Target: Medium/long-chain acyl-CoA thioesterase YigI, whose sequence here may be one domain of it: MSDGSYLRSQPDEKYLIRDETGTQTLIGYVVDVSDGVHGRCYLDVGPQHTNRHNVLHGGVATCMLDNACGCTGSLTVDPSGRAPFLTVSMTTHFIAPGRPGRVWATGTVKGGGRSILYIDAVLEHEDGTVIATSTGVFKRVPQEKLT
Starting binder, a minibinder of 94 residues: NEEVEFLRDALARRHRYFLRVLERLRASTDPAERRELRKAARHTRRAMRVVLRMLNAETGVFDPELEEEEEDLNSDNENEDFEASAEYFRRALQ

Predicted starting complex, target first:
Amino acid sequence: MSDGSYLRSQPDEKYLIRDETGTQTLIGYVVDVSDGVHGRCYLDVGPQHTNRHNVLHGGVATCMLDNACGCTGSLTVDPSGRAPFLTVSMTTHFIAPGRPGRVWATGTVKGGGRSILYIDAVLEHEDGTVIATSTGVFKRVPQEKLT
Amino acid sequence: NEEVEFLRDALARRHRYFLRVLERLRASTDPAERRELRKAARHTRRAMRVVLRMLNAETGVFDPELEEEEEDLNSDNENEDFEASAEYFRRALQ
């Protein structure tokens, strides 16, 4: 019998964006657009992501939060999740240490208009334990420049 | 057509989320929560309009009112008719 636990842990590949940018390849996070409204990304935290105390590096956590926000903004104008958004500002609060294993960052639109979106995000372990939160302001690049 | 299927799926996923937001809105008595749910509904409705415009372009449907419609994302109108929107997009998915 195949390993059913392995299959249950697999994300739905048709909604995943892998290795699209050098930053994504370097860090190893995966973007997940399966929700359709909330942009998400996950990272399997390993030794390459931790600081000298085996805790998820704050810069990596911030990168994941930023990407979840950009994806969330993208989904408001592009169902593929690939429309570029620029980070104008972002504030991160680190709540608890990130530990090895899979972590998820999820974005939520809080307000804005056509050009500027206010997007919050949360980074958490799979059990729902919050590692960090962010608030930010993101700017849309016009749609006609994306082909 | 693969692109049409993709766009219909994208619209359907947003519509399901929109309906969940409306369900929570109907159940809520907390004014602060209701305000946040109305914001979520307006942002989701805008996203559904974007997808439907793309779908209409791909299938040759032209709806000038949809093309020009803008969402007031900062509105705080308690009486906004999200139920009419839910029905409109349900029909578009038929």

Every structure and every binding outcome below is computed, not measured: a model generated the interfaces, and their scores serve as predictions of binding.

What happens if helix 1 of the binder takes R14Y while the loop near its far end takes L73Y? The pair is predicted to be strongly harmful, so the start remains the current lead. In that lead, the side chain of binder R14 hydrogen-bonds to the target's backbone at G36 and L75 and rests on G36 and P79, while binder L73 lies against target G112 and G113. With both tyrosines in place, the model finds no dependable position for either. One likely factor is that tyrosine lacks arginine's positive charge and has fewer groups for hydrogen bonding. The two replacements come together, so their shares can't be separated.

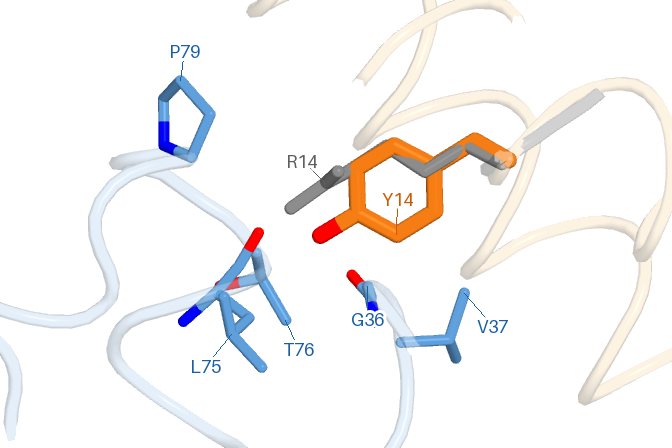
Binder R14Y, with the old side chain in gray, the new one in orange and target residues G36, V37, L75, T76 and P79 in blue, the variant being laid onto the earlier design's pose. Throughout, dashed lines are the polar contacts of just the one model drawn; the description keeps to bonds found in a majority of the models.

Next, consider two positions on different helices: Y17Q on helix 1 and V50I on helix 2. Does the binder accept them? By the score it is far inferior, and the start is kept. Binder Y17 packs against target V37 and H38 and also hydrogen-bonds to H38; binder V50 touches target V77. Neither new side chain settles into a trustworthy contact. Glutamine is polar but has no aromatic ring, which may cost the packing that tyrosine provides. Whether the isoleucine also hurts, this round can't say.

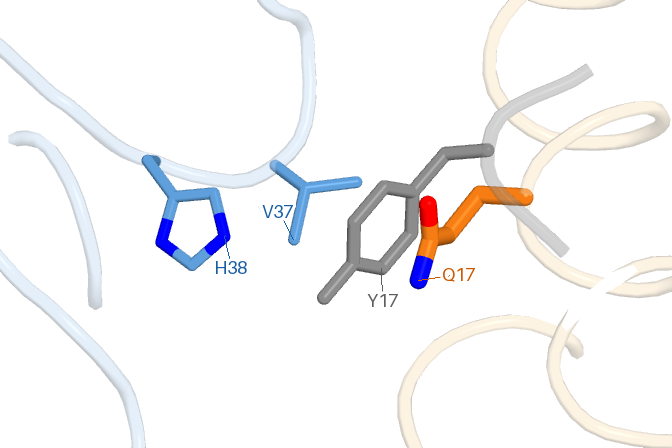
Binder Y17Q beside target residues V37 and H38.

Suppose the replacements are F6M, near the start of helix 1, and E70Q, in the loop. Is the exchange neutral? No: the modelled interface deteriorates, plainly though not as steeply as in the earlier rounds, and the lead is unchanged. Binder F6 sits on target P79 and S80, and binder E70 forms a salt bridge with target R114. Neither replacement is placed with confidence. Glutamine carries no charge, so it can't keep a salt bridge, which may be part of the loss.

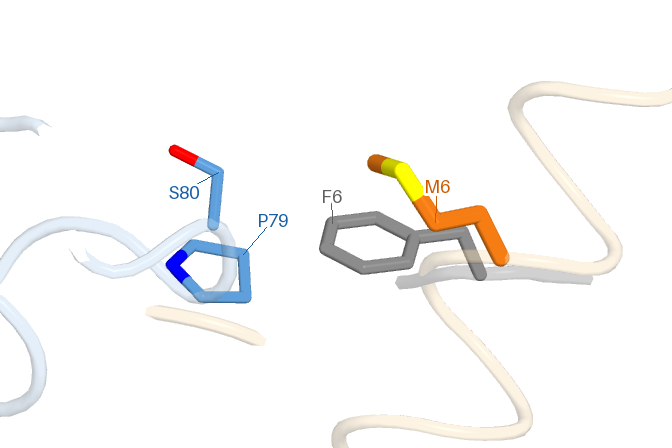
Binder F6M beside target residues P79 and S80.

What if the same phenylalanine becomes an acid, F6D, and an acid on helix 2 becomes a base, E36R? This is predicted to be very damaging, and the start stays in front. Binder F6 had its nonpolar contact with target P79 and S80, and binder E36 had a salt bridge with target K110. Both are without a reliable counterpart in the new model. At position 36 the likely trouble is charge: arginine and the target's lysine are both positive, so attraction gives way to repulsion.

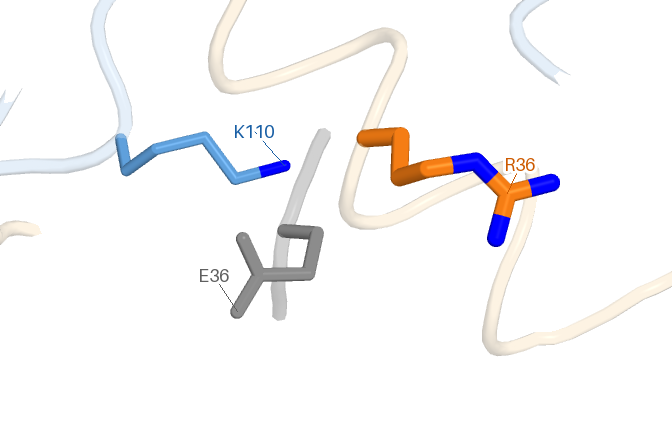
Binder E36R beside target residue K110.

Return to R14 and L73, now with R14L and L73Q. Does a greasy side chain on the helix and a polar one in the loop do better than two tyrosines? This pair, too, is expected to reduce affinity severely, and it is not carried forward. The contacts at stake are the same: binder R14 with the target backbone at G36 and L75 and with the surface of G36 and P79, and binder L73 with target G112 and G113. Neither new side chain finds a clear place. Leucine can't make a side-chain hydrogen bond, so those to the target backbone probably go. Both rounds at position 14 remove the arginine, but both also alter L73.

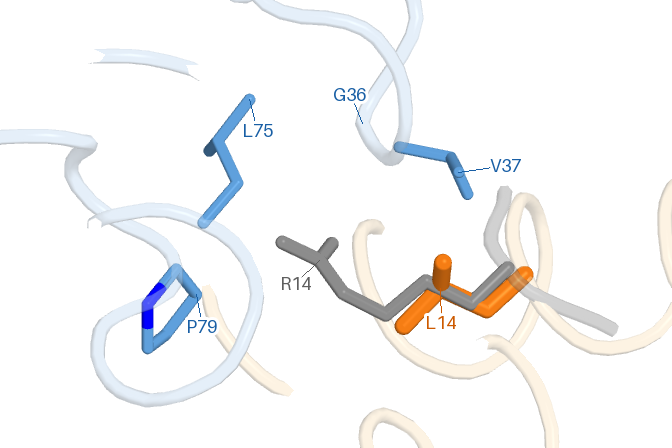
Binder R14L beside target residues G36, V37, L75 and P79, laid onto the earlier design's pose.

Could F6 tolerate a close relative, F6Y, if M54P is made on helix 2 at the same time? The modelled interface deteriorates greatly, and the start is retained. In the lead, binder F6 and M54 both rest on target P79, with F6 also reaching S80. Afterward neither contact is modelled with confidence. The proline is a plausible culprit, since it tends to disrupt a helix when placed within one. That leaves the tyrosine's own effect open.

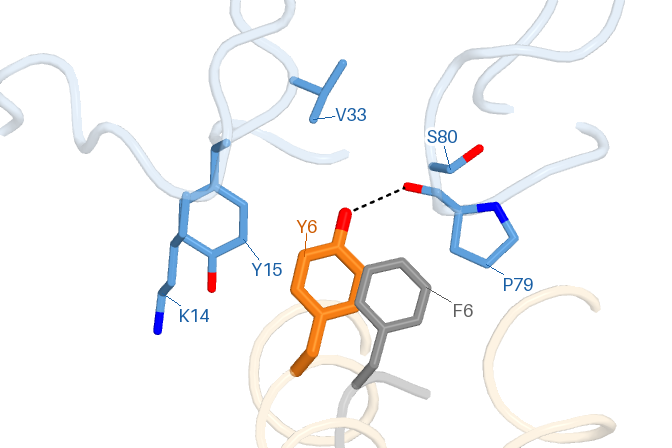
Binder F6Y beside target residues K14, Y15, V33, P79 and S80.

And a larger aromatic, F6W, together with the charge-preserving K39R on helix 2? The combination is inferior by the score, by a plain rather than a large margin, so the lead does not move. Binder F6 supplies the packing on target P79 and S80; binder K39 is only at the fringe of target K110. The model places neither new side chain securely. Tryptophan is bulkier than phenylalanine and may not fit the same space, though the arginine can't be excluded as a contributor.

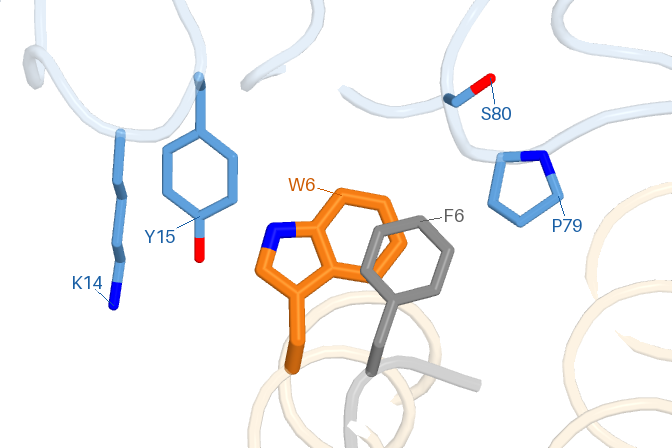
Binder F6W beside target residues K14, Y15, P79 and S80.

How does the binder fare with D9L on helix 1 and, once more, V50I on helix 2? It is predicted to be badly harmed, and the start survives again. Binder D9 hydrogen-bonds to target Y15, and binder V50 packs on target V77. Neither interaction has a dependable successor. Leucine has no side-chain group that could hydrogen-bond to the tyrosine, which probably matters. V50I has now appeared with two different partners, but never by itself, so its own effect remains unknown.

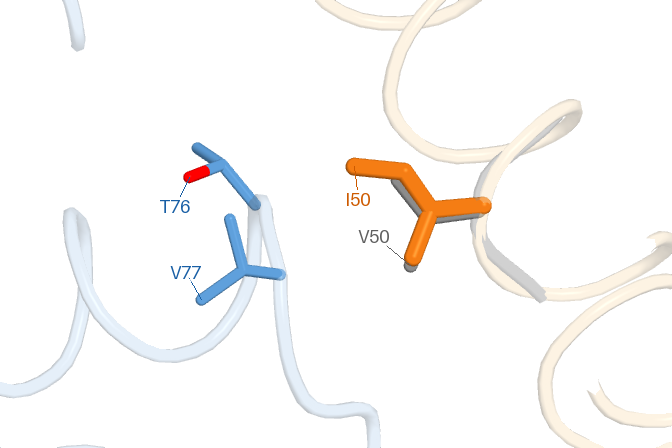
Binder V50I beside target residues T76 and V77, laid onto the earlier design's pose.

Now take two neighbors on helix 2 and apply V51A + M54N. Can the helix spare that much side chain? The prediction is a heavy loss of affinity, and the replacements are dropped. Binder V51 and M54 both pack on target P79, and neither alanine nor asparagine is given a firm position there. Alanine is smaller than valine, and asparagine is more polar than methionine, so the pair probably offers the proline less nonpolar surface. Which change costs more is not resolved.

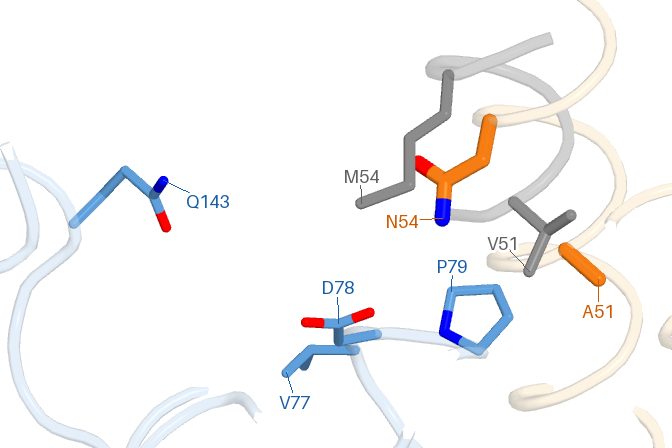
Binder V51A and M54N beside target residues V77, D78, P79 and Q143.

What of A10S on helix 1, a very small change, joined to H43Q on helix 2? Small or not, the pair is predicted to be highly damaging, leaving the start as the current lead. Binder A10 lies against target P79, while binder H43 packs on target V109 and G111. The model is unsure where either new side chain goes. Serine adds a polar hydroxyl where the lead has a nonpolar contact, which may be unwelcome; glutamine, for its part, lacks histidine's ring.

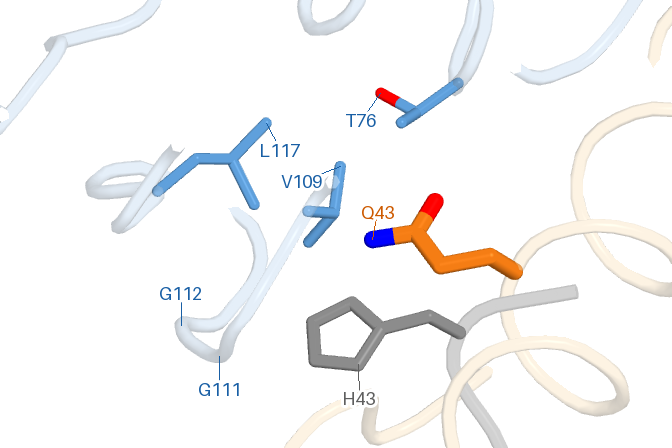
Binder H43Q beside target residues T76, V109, G111, G112 and L117.

Would H43 fare differently as H43N, with Y17V on helix 1? The modelled interface is again much worse, and nothing is carried forward. Binder Y17 had packed on target V37 and H38 with a hydrogen bond to H38, and binder H43 had packed on target V109 and G111. None of this is confidently recovered. Valine has neither tyrosine's ring nor its hydroxyl, so it can't replace both kinds of contact. Asparagine may add to the damage, but the pairing hides how much.

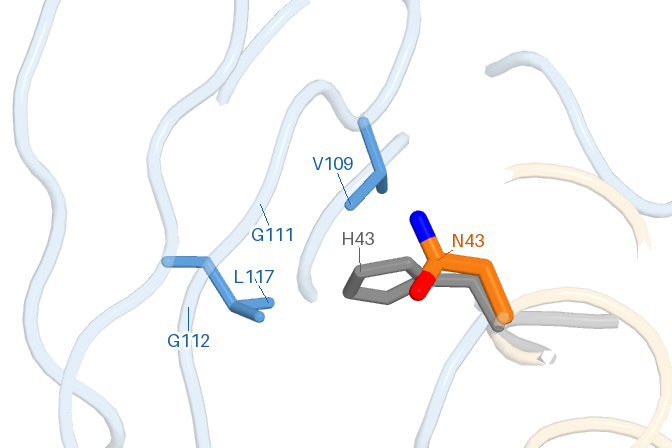
Binder H43N beside target residues V109, G111, G112 and L117, laid onto the earlier design's pose.

Stay on helix 1 and ask about F6L + R13Y: one nonpolar side chain for another, and an aromatic for a base. The outcome is sharply inferior by the score, and the start holds. Binder R13 packs on target Y15 and its side chain hydrogen-bonds to the target backbone at V33 and S34; binder F6 covers target P79 and S80. Neither replacement is confidently posed. Tyrosine has less hydrogen-bonding capacity than arginine, a likely handicap here. The leucine, which keeps the greasy character but not the ring, can't be judged alone.

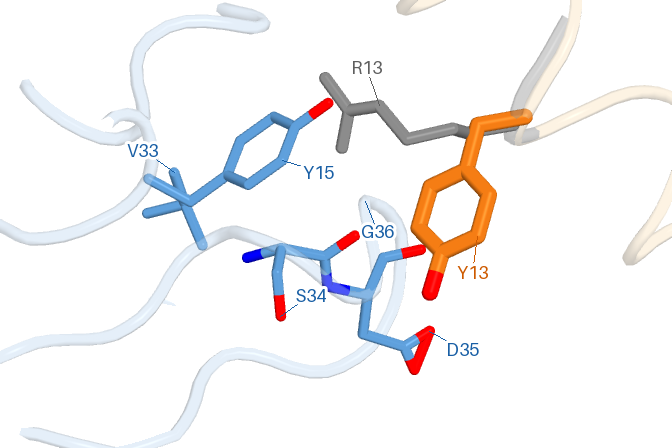
Binder R13Y beside target residues Y15, V33, S34, D35 and G36, laid onto the earlier design's pose.

Can a positive charge stand in for the tyrosine on helix 1, as Y17K, while V51L enlarges a side chain on helix 2? It is expected to reduce affinity drastically, and the lead stays put. Binder Y17 loses its modelled packing on target V37 and H38 and its hydrogen bond to H38; binder V51 loses its modelled place on target P79. Lysine has no aromatic ring, as was true of glutamine and valine at this position, and that shared lack may explain part of the result.

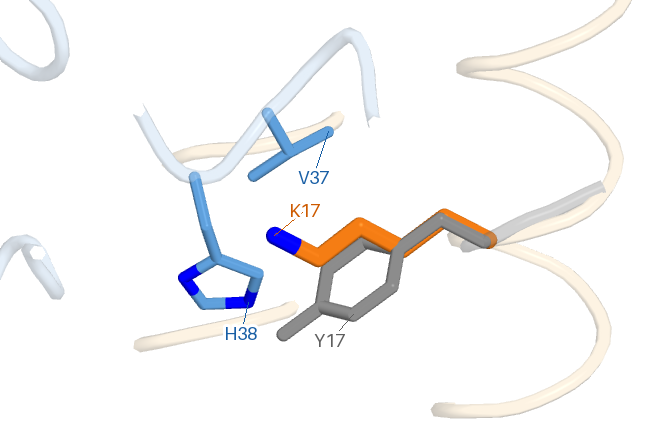
Binder Y17K beside target residues V37 and H38, laid onto the earlier design's pose.

What do two replacements on helix 2, K39R + A47L, do to the start? The modelled interface improves greatly, and this design becomes the current lead. Binder A47 had only grazed target L75 and T76; L47 packs on target V37 and T76. Binder R39 now packs on target K110, despite the like charges. Elsewhere, binder L73 gains packing on target G111 and the side chain of binder N74 hydrogen-bonds to the backbone of K110, while R14 gives up its bond to the L75 backbone and H43 its contact with G111. Leucine's larger nonpolar surface probably helps, but K39R came along too, and neither is tested alone.

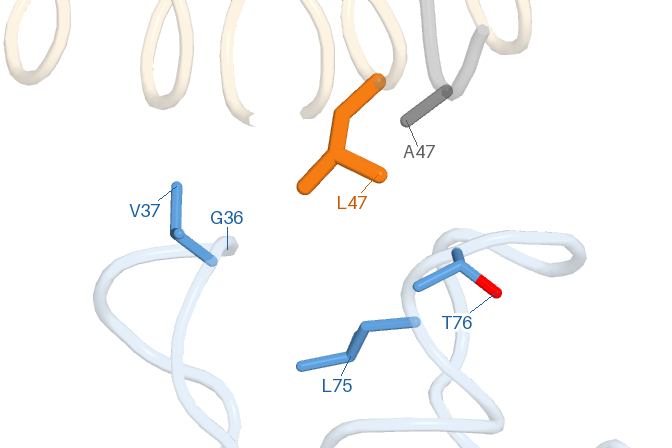
Binder A47L beside target residues G36, V37, L75 and T76.

With those two kept, how does the binder respond to A40E on helix 2 and E70D in the loop? The pair is predicted to be helpful, a plain gain, and both replacements are carried forward. Binder A40 had no steady partner, whereas E40 packs on target H38 and hydrogen-bonds to it. Unlike alanine, glutamate has a side chain able to make such a bond. Position 70 has no lasting contact in this lead, before or after, so the contacts don't show what the aspartate contributes. Binder R14 also gains a bond to the P79 backbone and T44 packs on V37, while L73 leaves G111.

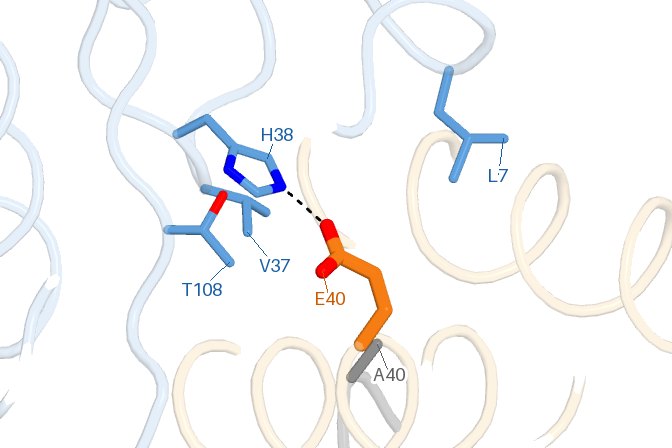
Binder A40E beside target residues L7, V37, H38 and T108.

Finally, what if helix 1 takes A10V and R24A, the first a larger side chain and the second a much smaller one? This is expected to enhance affinity, again plainly, and the result replaces the current lead. Binder position 10 stays on target P79 and position 24 on target Y6, so the named contacts persist. Valine may simply offer the proline more nonpolar surface than alanine does. Around them, the side chain of binder R20 gains a hydrogen bond to the Y6 backbone, and R14 regains the one to L75 and packs on V37. In exchange, R14 lets go of P79 and Y17 loses its hydrogen bond to H38. The separate effects of the two replacements are unknown.

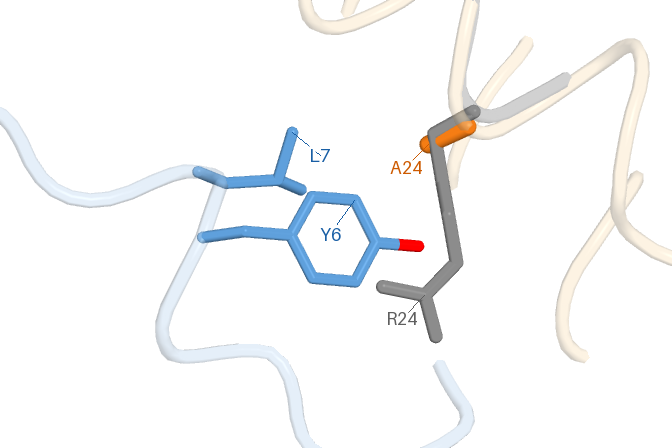
Binder R24A beside target residues Y6 and L7.

The best design of all is therefore the last one, carrying K39R, A47L, A40E, E70D, A10V and R24A, and it is predicted to be far superior to the start: NEEVEFLRDVLARRHRYFLRVLEALRASTDPAERRELRREARHTRRLMRVVLRMLNAETGVFDPELEEEDEDLNSDNENEDFEASAEYFRRALQ

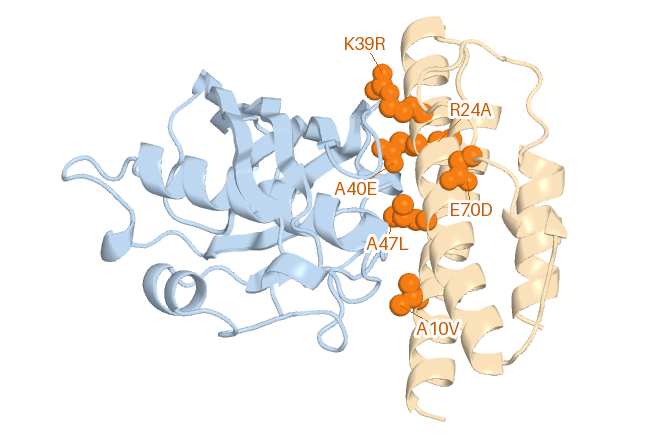
The whole final complex, with the target in pale blue, the binder in pale orange and the side chains that differ from the start as orange spheres.

So what does this target seem to want from a binder? Around target P79, the predictions favor nonpolar side chains: F6, V10, V51 and M54 all rest there. Phenylalanine at 6 is the safest choice, since methionine, aspartate, tyrosine, leucine and tryptophan all appeared in losing pairs, though none was tried alone. At 10, valine came with a gain and serine with a loss, each alongside another change.

Along helix 1, the predictions favor keeping arginine at 13 and 14 to hydrogen-bond with the target's backbone, aspartate at 9 for target Y15, and tyrosine at 17 to pack around V37 and H38. R20 also bonds to the target's backbone near Y6, but it was never varied.

On helix 2, they favor an acid at 36 facing target K110, glutamate at 40 for H38, histidine at 43 against V109, and leucine at 47 over V37 and T76. Arginine at 39 appeared in one losing pair and one winning pair, so its value depends on company or remains hidden by it.

What is best avoided, by these predictions, is removing the arginines at 13 and 14, putting a positive charge at 36, placing proline within helix 2, or trimming the nonpolar cover over P79. Because every round changed two positions, these are leanings to test one replacement at a time, and only experiment can show whether any of these designs binds.